The starting design is a nanobody against the sulfur carrier protein ThiS from Fastidiosibacteraceae.

Target: MSTRLEIIVNGEKQQFNNNTSLQDLIDGLGVQLGYSAVALNKNIISKGKYHQHLLKEGDQVDILTPMQGG

Starting binder: EVQLVESGGGLVQPGGSLRLSCAASGGSDDDRIMGWFRQAPGKEREFVAAINRVSGTTAYADSVKGRFTISADNSKNTAYLQMNSLKPEDTAVYYCAKLNDRGRFDWGQGTLVTVSS

The two are predicted to dock like this:
């Protein structure tokens, strides 16, 4: 029984529940990081389509925000 | 060592157009995402546009959709931002950025765009 996923977000490992969508991740992090644009496994995902992408173990999410790295 | 050199900024009247260029050197060929951010006086730097140079997928900030177009010429390792229908609100320093394998941006020096009568 797997209840959590390990996702790499802006280079850092984070834990999420199974059935977490990219939209769920962005909603939770957007307030903290200043939402801009998102890449999932190096593919840029259009706004309005984030909910179509369920996260999988080991997915790489890059939130394209000027506050990265610094 | 990655170097990013922006060019093409300047003074333009409202409704005008400019094309920004960002020539990249160094870094890995696997670093396929490039983008543009901007910082207006007294504001935080904000996202403008991004492109995956391999797949051609793009994203734009809502404030520039329909007016700005990002593109790339991989033979020159260069990204472009075509800015049309410019507004005074587009006045900012525009920064080129390249996303590396560690989820961080390498940044250019910035090029100033001023939209004023």
């Amino acid at each position: 029984m797997s209840t959590r996923l390990e996702i790499i977000v802006n280079g850092e490992k984070q834990q999420f529940n199974n059935n977490t969508s990219l939209q769920d991740l962005i909603d939770g992090l957007g307030v903290q990081l200043g939402y801009s644009a998102v890449a999932l496994n190096k593919n840029i995902i259009s706004k309005g389509k984030y909910h179509q992408h369920l996260l999988k173990e080991g997915d790489q999410v890059d939130i394209l925000t000027p506050m990265q790295g610094g | 060592e990655v170097q990013l050199v922006e060019s093409g900024g300047g003074l333009v009247q409202p409704g005008g157009s400019l094309r920004l260029s960002c020539a990249a050197s160094g870094g890995s060929d696997d670093d396929r995402i490039m983008g543009w951010f901007r910082q207006a006086p007294g504001k935080e730097r904000e996202f403008v546009a991004a492109i995956n140079r391999v797949s051609g997928t793009t994203a734009y900030a809502d404030s520039v959709k329909g007016r700005f177009t990002i593109s790339a010429d991989n033979s020159k390792n260069t990204a472009y931002l075509q800015m049309n229908s410019l507004k005074p609100e587009d006045t900012a320093v525009y920064y080129c950025a390249k996303l590396n394998d560690r989820g961080r941006f390498d940044w250019g020096q910035g090029t100033l765009v001023t939209v004023s009568s």

Numbering is sequential along each chain, without an antibody scheme. The binder leans heavily on its framework: F37 rests against target L64, T65 and P66, R45 and W107 against target P66, and F47 against target S36 and A37. Binder D62 forms a salt bridge with target K47.

Among the binder's loops, I33 meets target K42, and N52 hydrogen-bonds to that lysine's backbone. Binder L99 lies against target D62, and binder F105 against target L64 and Q68.

Every structure and outcome here is computed, with nothing measured in a lab. Each variant makes its swaps in the incumbent, the best binder so far.

## Variant 1

Would R32→P in CDR1 and S55→D in CDR2 make the complex more or less stable?

Result: More stable, as predicted by the modelling, and both swaps carry forward. Position 32 gives up a faint contact with target K42, while D55 now grazes target K42 and N43. Binder D31 gains a salt bridge to that lysine, and binder N52 settles against target I44. A more negative surface plausibly suits the lysine, though neither swap is tested alone.

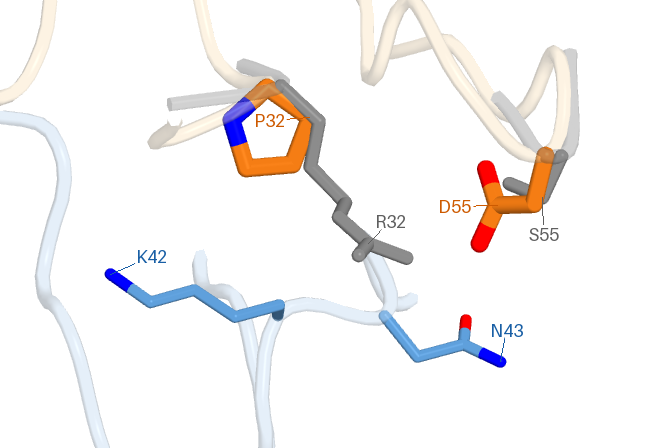
S55→D and R32→P, with old side chains gray, new ones orange, and target K42 and N43 blue. Dashes in these pictures mark polar contacts in a single prediction; a bond that most other predictions lack is treated as absent in the text.

## Variant 2

Is D30→S in CDR1 with L99→E in CDR3 an upgrade?

Result: No, a large predicted downgrade. The incumbent stays, and the variant cannot be placed reliably. Binder D30 had no lasting contact, but L99 lay against target D62, where a glutamate might suffer charge repulsion.

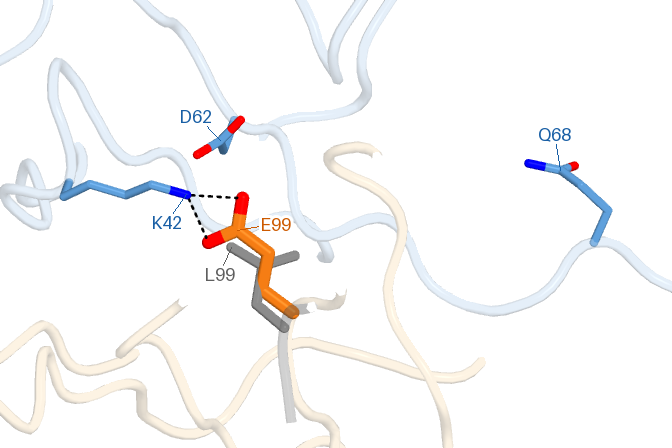
L99→E with target K42, D62 and Q68.

## Variant 3

Should R104→H and F105→H, both in CDR3, keep, gain or lose binding?

Result: They are expected to lose binding and are dropped. Position 104 trades packing against target G69 for glancing contacts with target N10 and Q68. Binder H105 keeps the phenylalanine's partners and adds hydrogen bonds to the target backbone at T65 and G70. These additions do not explain the loss, but target L64 may prefer a nonpolar neighbour.

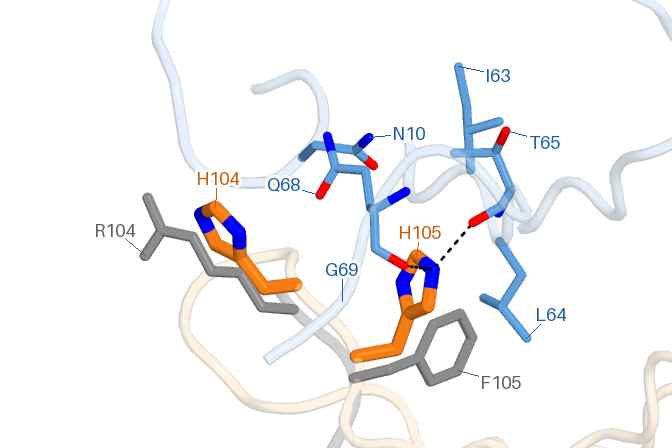
F105→H and R104→H with target N10, L64, T65, Q68 and G69.

## Variant 4

Is there any binding benefit from I51→G and T57→A in CDR2?

Result: None. The pair is a predicted liability, so the incumbent stands. Position 51 only brushes target I44 either way. Binder T57 packed against that isoleucine and hydrogen-bonded to its backbone, whereas alanine, lacking a hydroxyl, hardly reaches it. Binder N52 also loses its packing there. The missing bond is a plausible cause, though glycine may loosen the loop too.

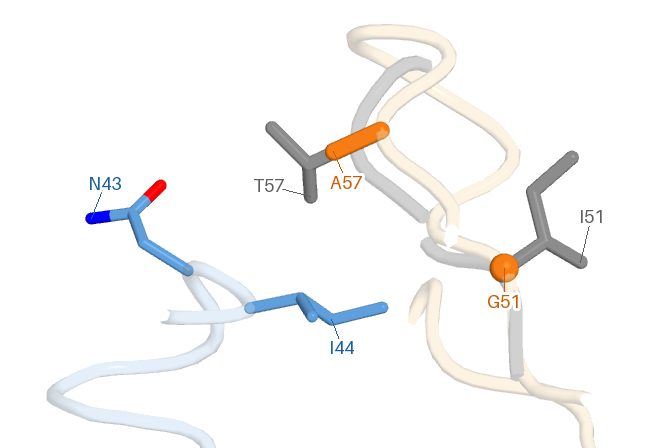
T57→A and I51→G with target N43 and I44.

## Variant 5

If N52→W and D55→E go into CDR2, is the complex more or less stable?

Result: Far less stable in the prediction, and neither swap is kept. No dependable pose emerges. Binder N52 bonded to the backbone of target K42 beside target I44, a space that may be too tight for tryptophan. Lengthening binder D55, which only skimmed target K42 and N43, looks milder.

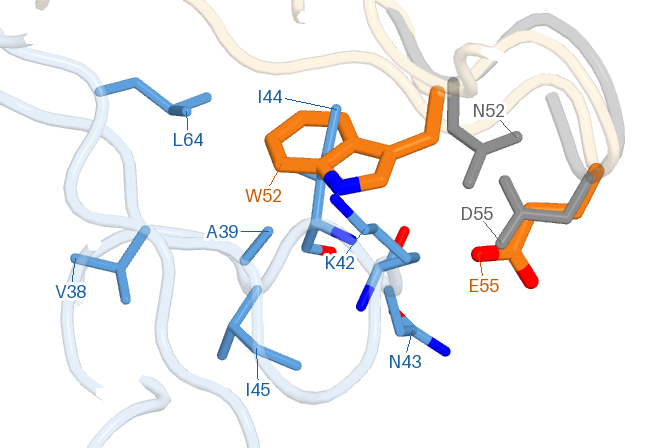
N52→W and D55→E laid onto the earlier design's pose, with target K42, N43 and I44.

## Variant 6

Do A50→R and I51→D in CDR2 amount to an upgrade?

Result: No, a steep computed downgrade that leaves the incumbent in place. Both original residues lightly touched target I44, and A50 also target L64. The variant's placement is uncertain, but charges probably suit this hydrophobic patch poorly, and losing I51 could disturb the binder's fold.

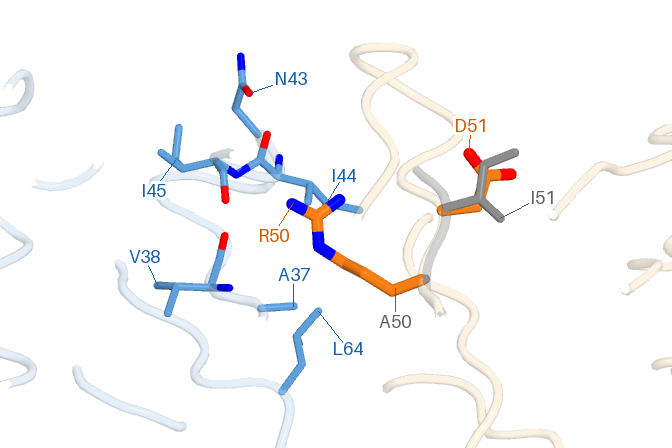
A50→R and I51→D overlaid on the earlier pose, with target A37, I44 and L64.

## Variant 7

With D31→E in CDR1 and T58→I in CDR2, is binding kept, gained or lost?

Result: A gain is predicted, making this the incumbent. Binder E31 retains the salt bridge to target K42, though without the aspartate's packing. Position 58 grazes target I44 before and after. The contacts at these two positions leave the gain unexplained.

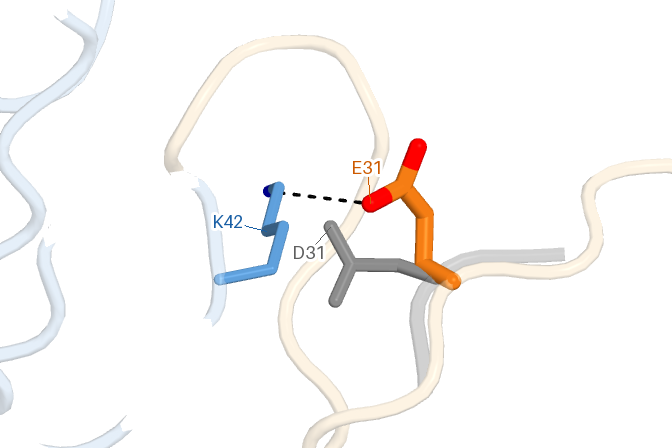
D31→E with target K42.

## Variant 8

Does binding benefit from N52→E and I58→F in CDR2?

Result: No, they are a severe modelled liability and are discarded. Binder E52 still rests on target I44 but loses the bond to the backbone of target K42, while binder F58 merely skims target I44 and S46. Three more incumbent contacts vanish: E31's salt bridge, D55's hydrogen bond to target N43, and T57's packing. Glutamate lacks asparagine's hydrogen-bond donor, which may unsettle the whole patch.

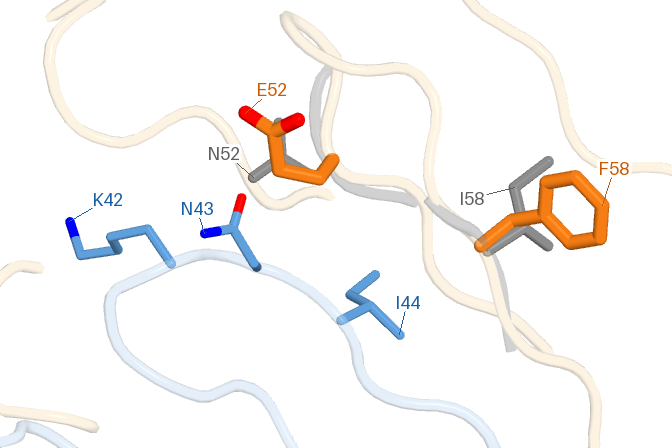
N52→E and I58→F with target K42, N43 and I44.

## Variant 9

Would L99→Q and R104→T in CDR3 raise or lower the stability of the complex?

Result: Predicted stability falls sharply, so the incumbent remains. No trustworthy arrangement is found. In the incumbent, R104 bonds to the backbone of target N10 and forms a salt bridge with target E12, and threonine has neither its reach nor its charge. Glutamine puts a polar group where binder L99 met target D62. Either swap could be responsible.

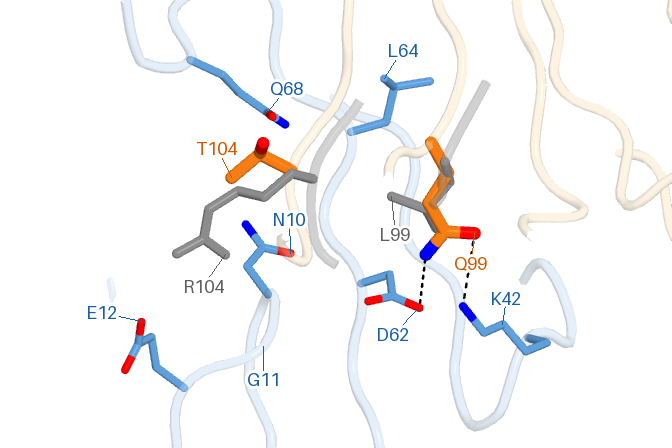
L99→Q and R104→T with target N10, E12 and D62.

## Variant 10

Is pairing T57→I in CDR2 with F105→Q in CDR3 an upgrade?

Result: No, a major predicted downgrade, and it is set aside without a clear pose. Isoleucine lacks the hydroxyl of binder T57, which hydrogen-bonded to the backbone of target I44. Glutamine replaces the ring that covered target L64 and Q68. Both sites plausibly receive the opposite of the chemistry they prefer.

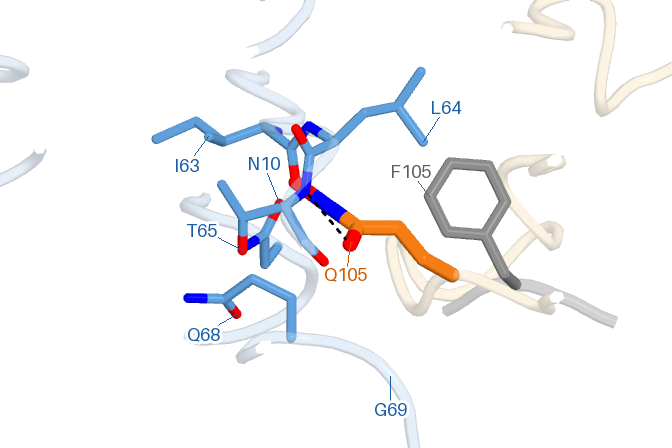
F105→Q with target L64, T65 and Q68.

## Variant 11

Should a binder with N52→K in CDR2 and N100→D in CDR3 keep, gain or lose binding?

Result: It is expected to lose heavily, and the incumbent holds. How the variant sits is unresolved. Binder N100 had no consistent contact, so suspicion falls on position 52, where a long positive side chain replaces a compact amide bonded to the backbone of target K42.

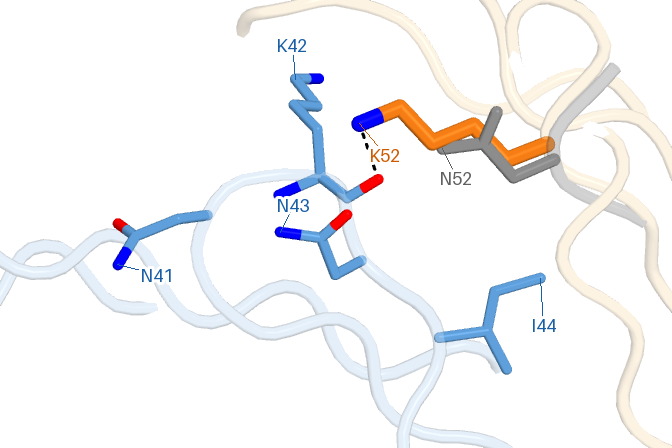
N52→K with target K42, N43 and I44.

## Variant 12

Any binding benefit from N52→G in CDR2 and G103→E in CDR3?

Result: None. This large predicted liability is not carried forward. Binder G52 loses the backbone bond to target K42, and binder D55 its bond to target N43. Where G103 made only light contact, binder E103 packs closely and hydrogen-bonds to target G11 and Q60, but brings its negative charge near target D62. Repulsion and the lost CDR2 bonds may outweigh the new contacts.

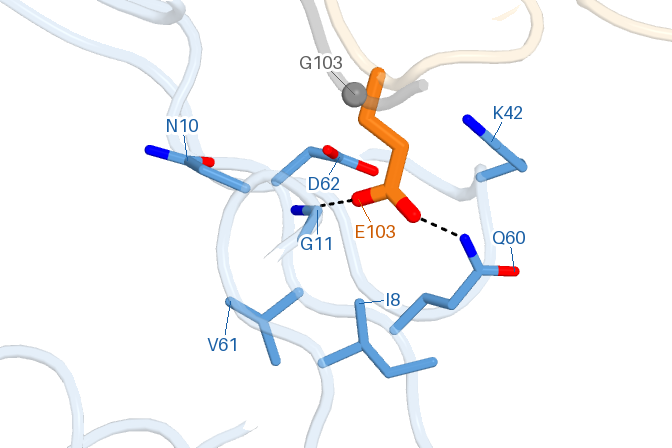
G103→E with target N10, G11, Q60 and D62.

## Variant 13

With I33→Q in CDR1 and N52→G in CDR2, would the complex be more or less stable?

Result: Much less stable by computation, so the incumbent is unchanged. The variant has no convincing placement. Binder I33 packed against target K42 while binder N52 held its backbone, so these swaps probably weaken two grips on one residue.

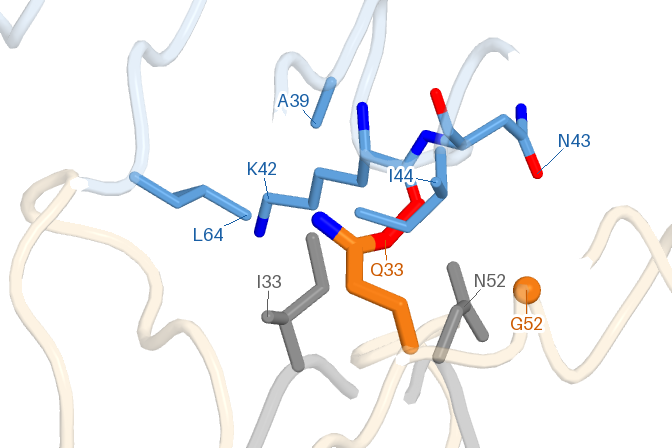
I33→Q and N52→G with target K42, N43 and I44.

## Variant 14

Are E31→W in CDR1 and G103→T in CDR3 an upgrade?

Result: No, a large modelled downgrade, and both are dropped. Tryptophan cannot reproduce binder E31's salt bridge to target K42, and threonine may crowd the spot where glycine skirted target N10, G11 and D62. Without a reliable pose, both explanations are tentative.

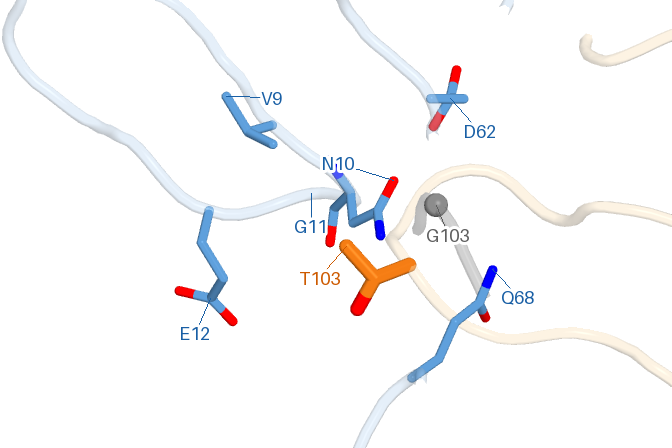
G103→T laid onto the earlier pose, with target N10, G11 and D62.

## Variant 15

Do A59→E in CDR2 and R102→T in CDR3 preserve, strengthen or weaken binding?

Result: They are predicted to weaken it, and the incumbent stays. Binder A59 hardly touched target A37 and I44, whereas glutamate packs against the former and bonds to the backbone of target K47. Position 102 loses its faint contact with target N10 and G11. These contacts do not account for the decline.

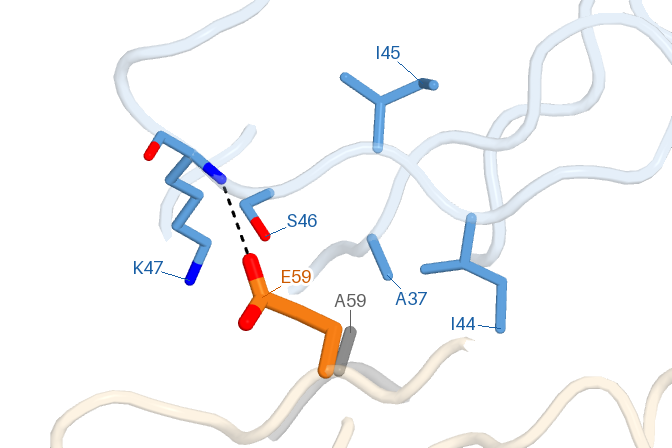
A59→E with target A37, I44 and K47.

## Variant 16

Do T57→S in CDR2 and F105→L in CDR3 bring any binding benefit?

Result: Yes, a predicted benefit, and both join the incumbent. Serine keeps threonine's packing and backbone hydrogen bond at target I44. Leucine stays on target L64 but no longer packs against target Q68. New backbone hydrogen bonds link binder F47 to target Y35 and binder G103 to target N10. Smaller side chains of similar character may let the surfaces settle together.

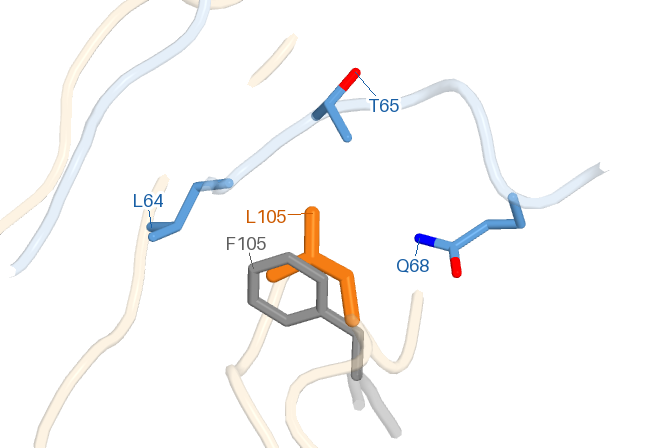
F105→L with target L64, T65 and Q68.

## What ThiS wants from a binder

Variant 16 is the overall best, carrying D31→E, R32→P, S55→D, T57→S, T58→I and F105→L. It is predicted to be far better than the start, although confidence in its interface is only moderate.

Final binder: EVQLVESGGGLVQPGGSLRLSCAASGGSDDEPIMGWFRQAPGKEREFVAAINRVDGSIAYADSVKGRFTISADNSKNTAYLQMNSLKPEDTAVYYCAKLNDRGRLDWGQGTLVTVSS

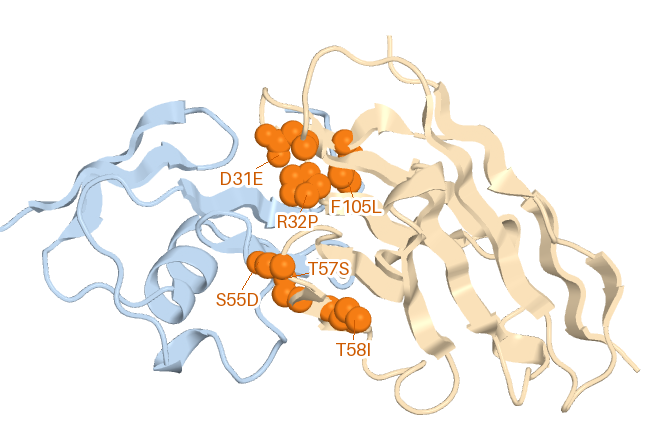
The final complex, with the target pale blue, the binder pale orange, and side chains that differ from the start as orange spheres.

Because the swaps come in pairs, preferences at single positions are inferences. Around target K42, N43 and I44, the predictions favor a binder with acidic residues at 31 and 55, hydrophobic I33, asparagine at 52 and a small hydroxyl side chain at 57. Every variant replacing N52 fares far worse.

Across target D62 to P66, they favor nonpolar packing from binder L99, L105, F37 and W107, with compact G103 beside target N10. Binder R45, F47 and D62 add framework contacts, though no framework position is varied.

The predictions argue against charges at binder positions 50 to 52, acids facing target D62, polar replacements at 99 or 105, and giving up binder R104. They favor preserving the hydrogen bonds to the backbone of target K42 and I44 over collecting new contacts elsewhere.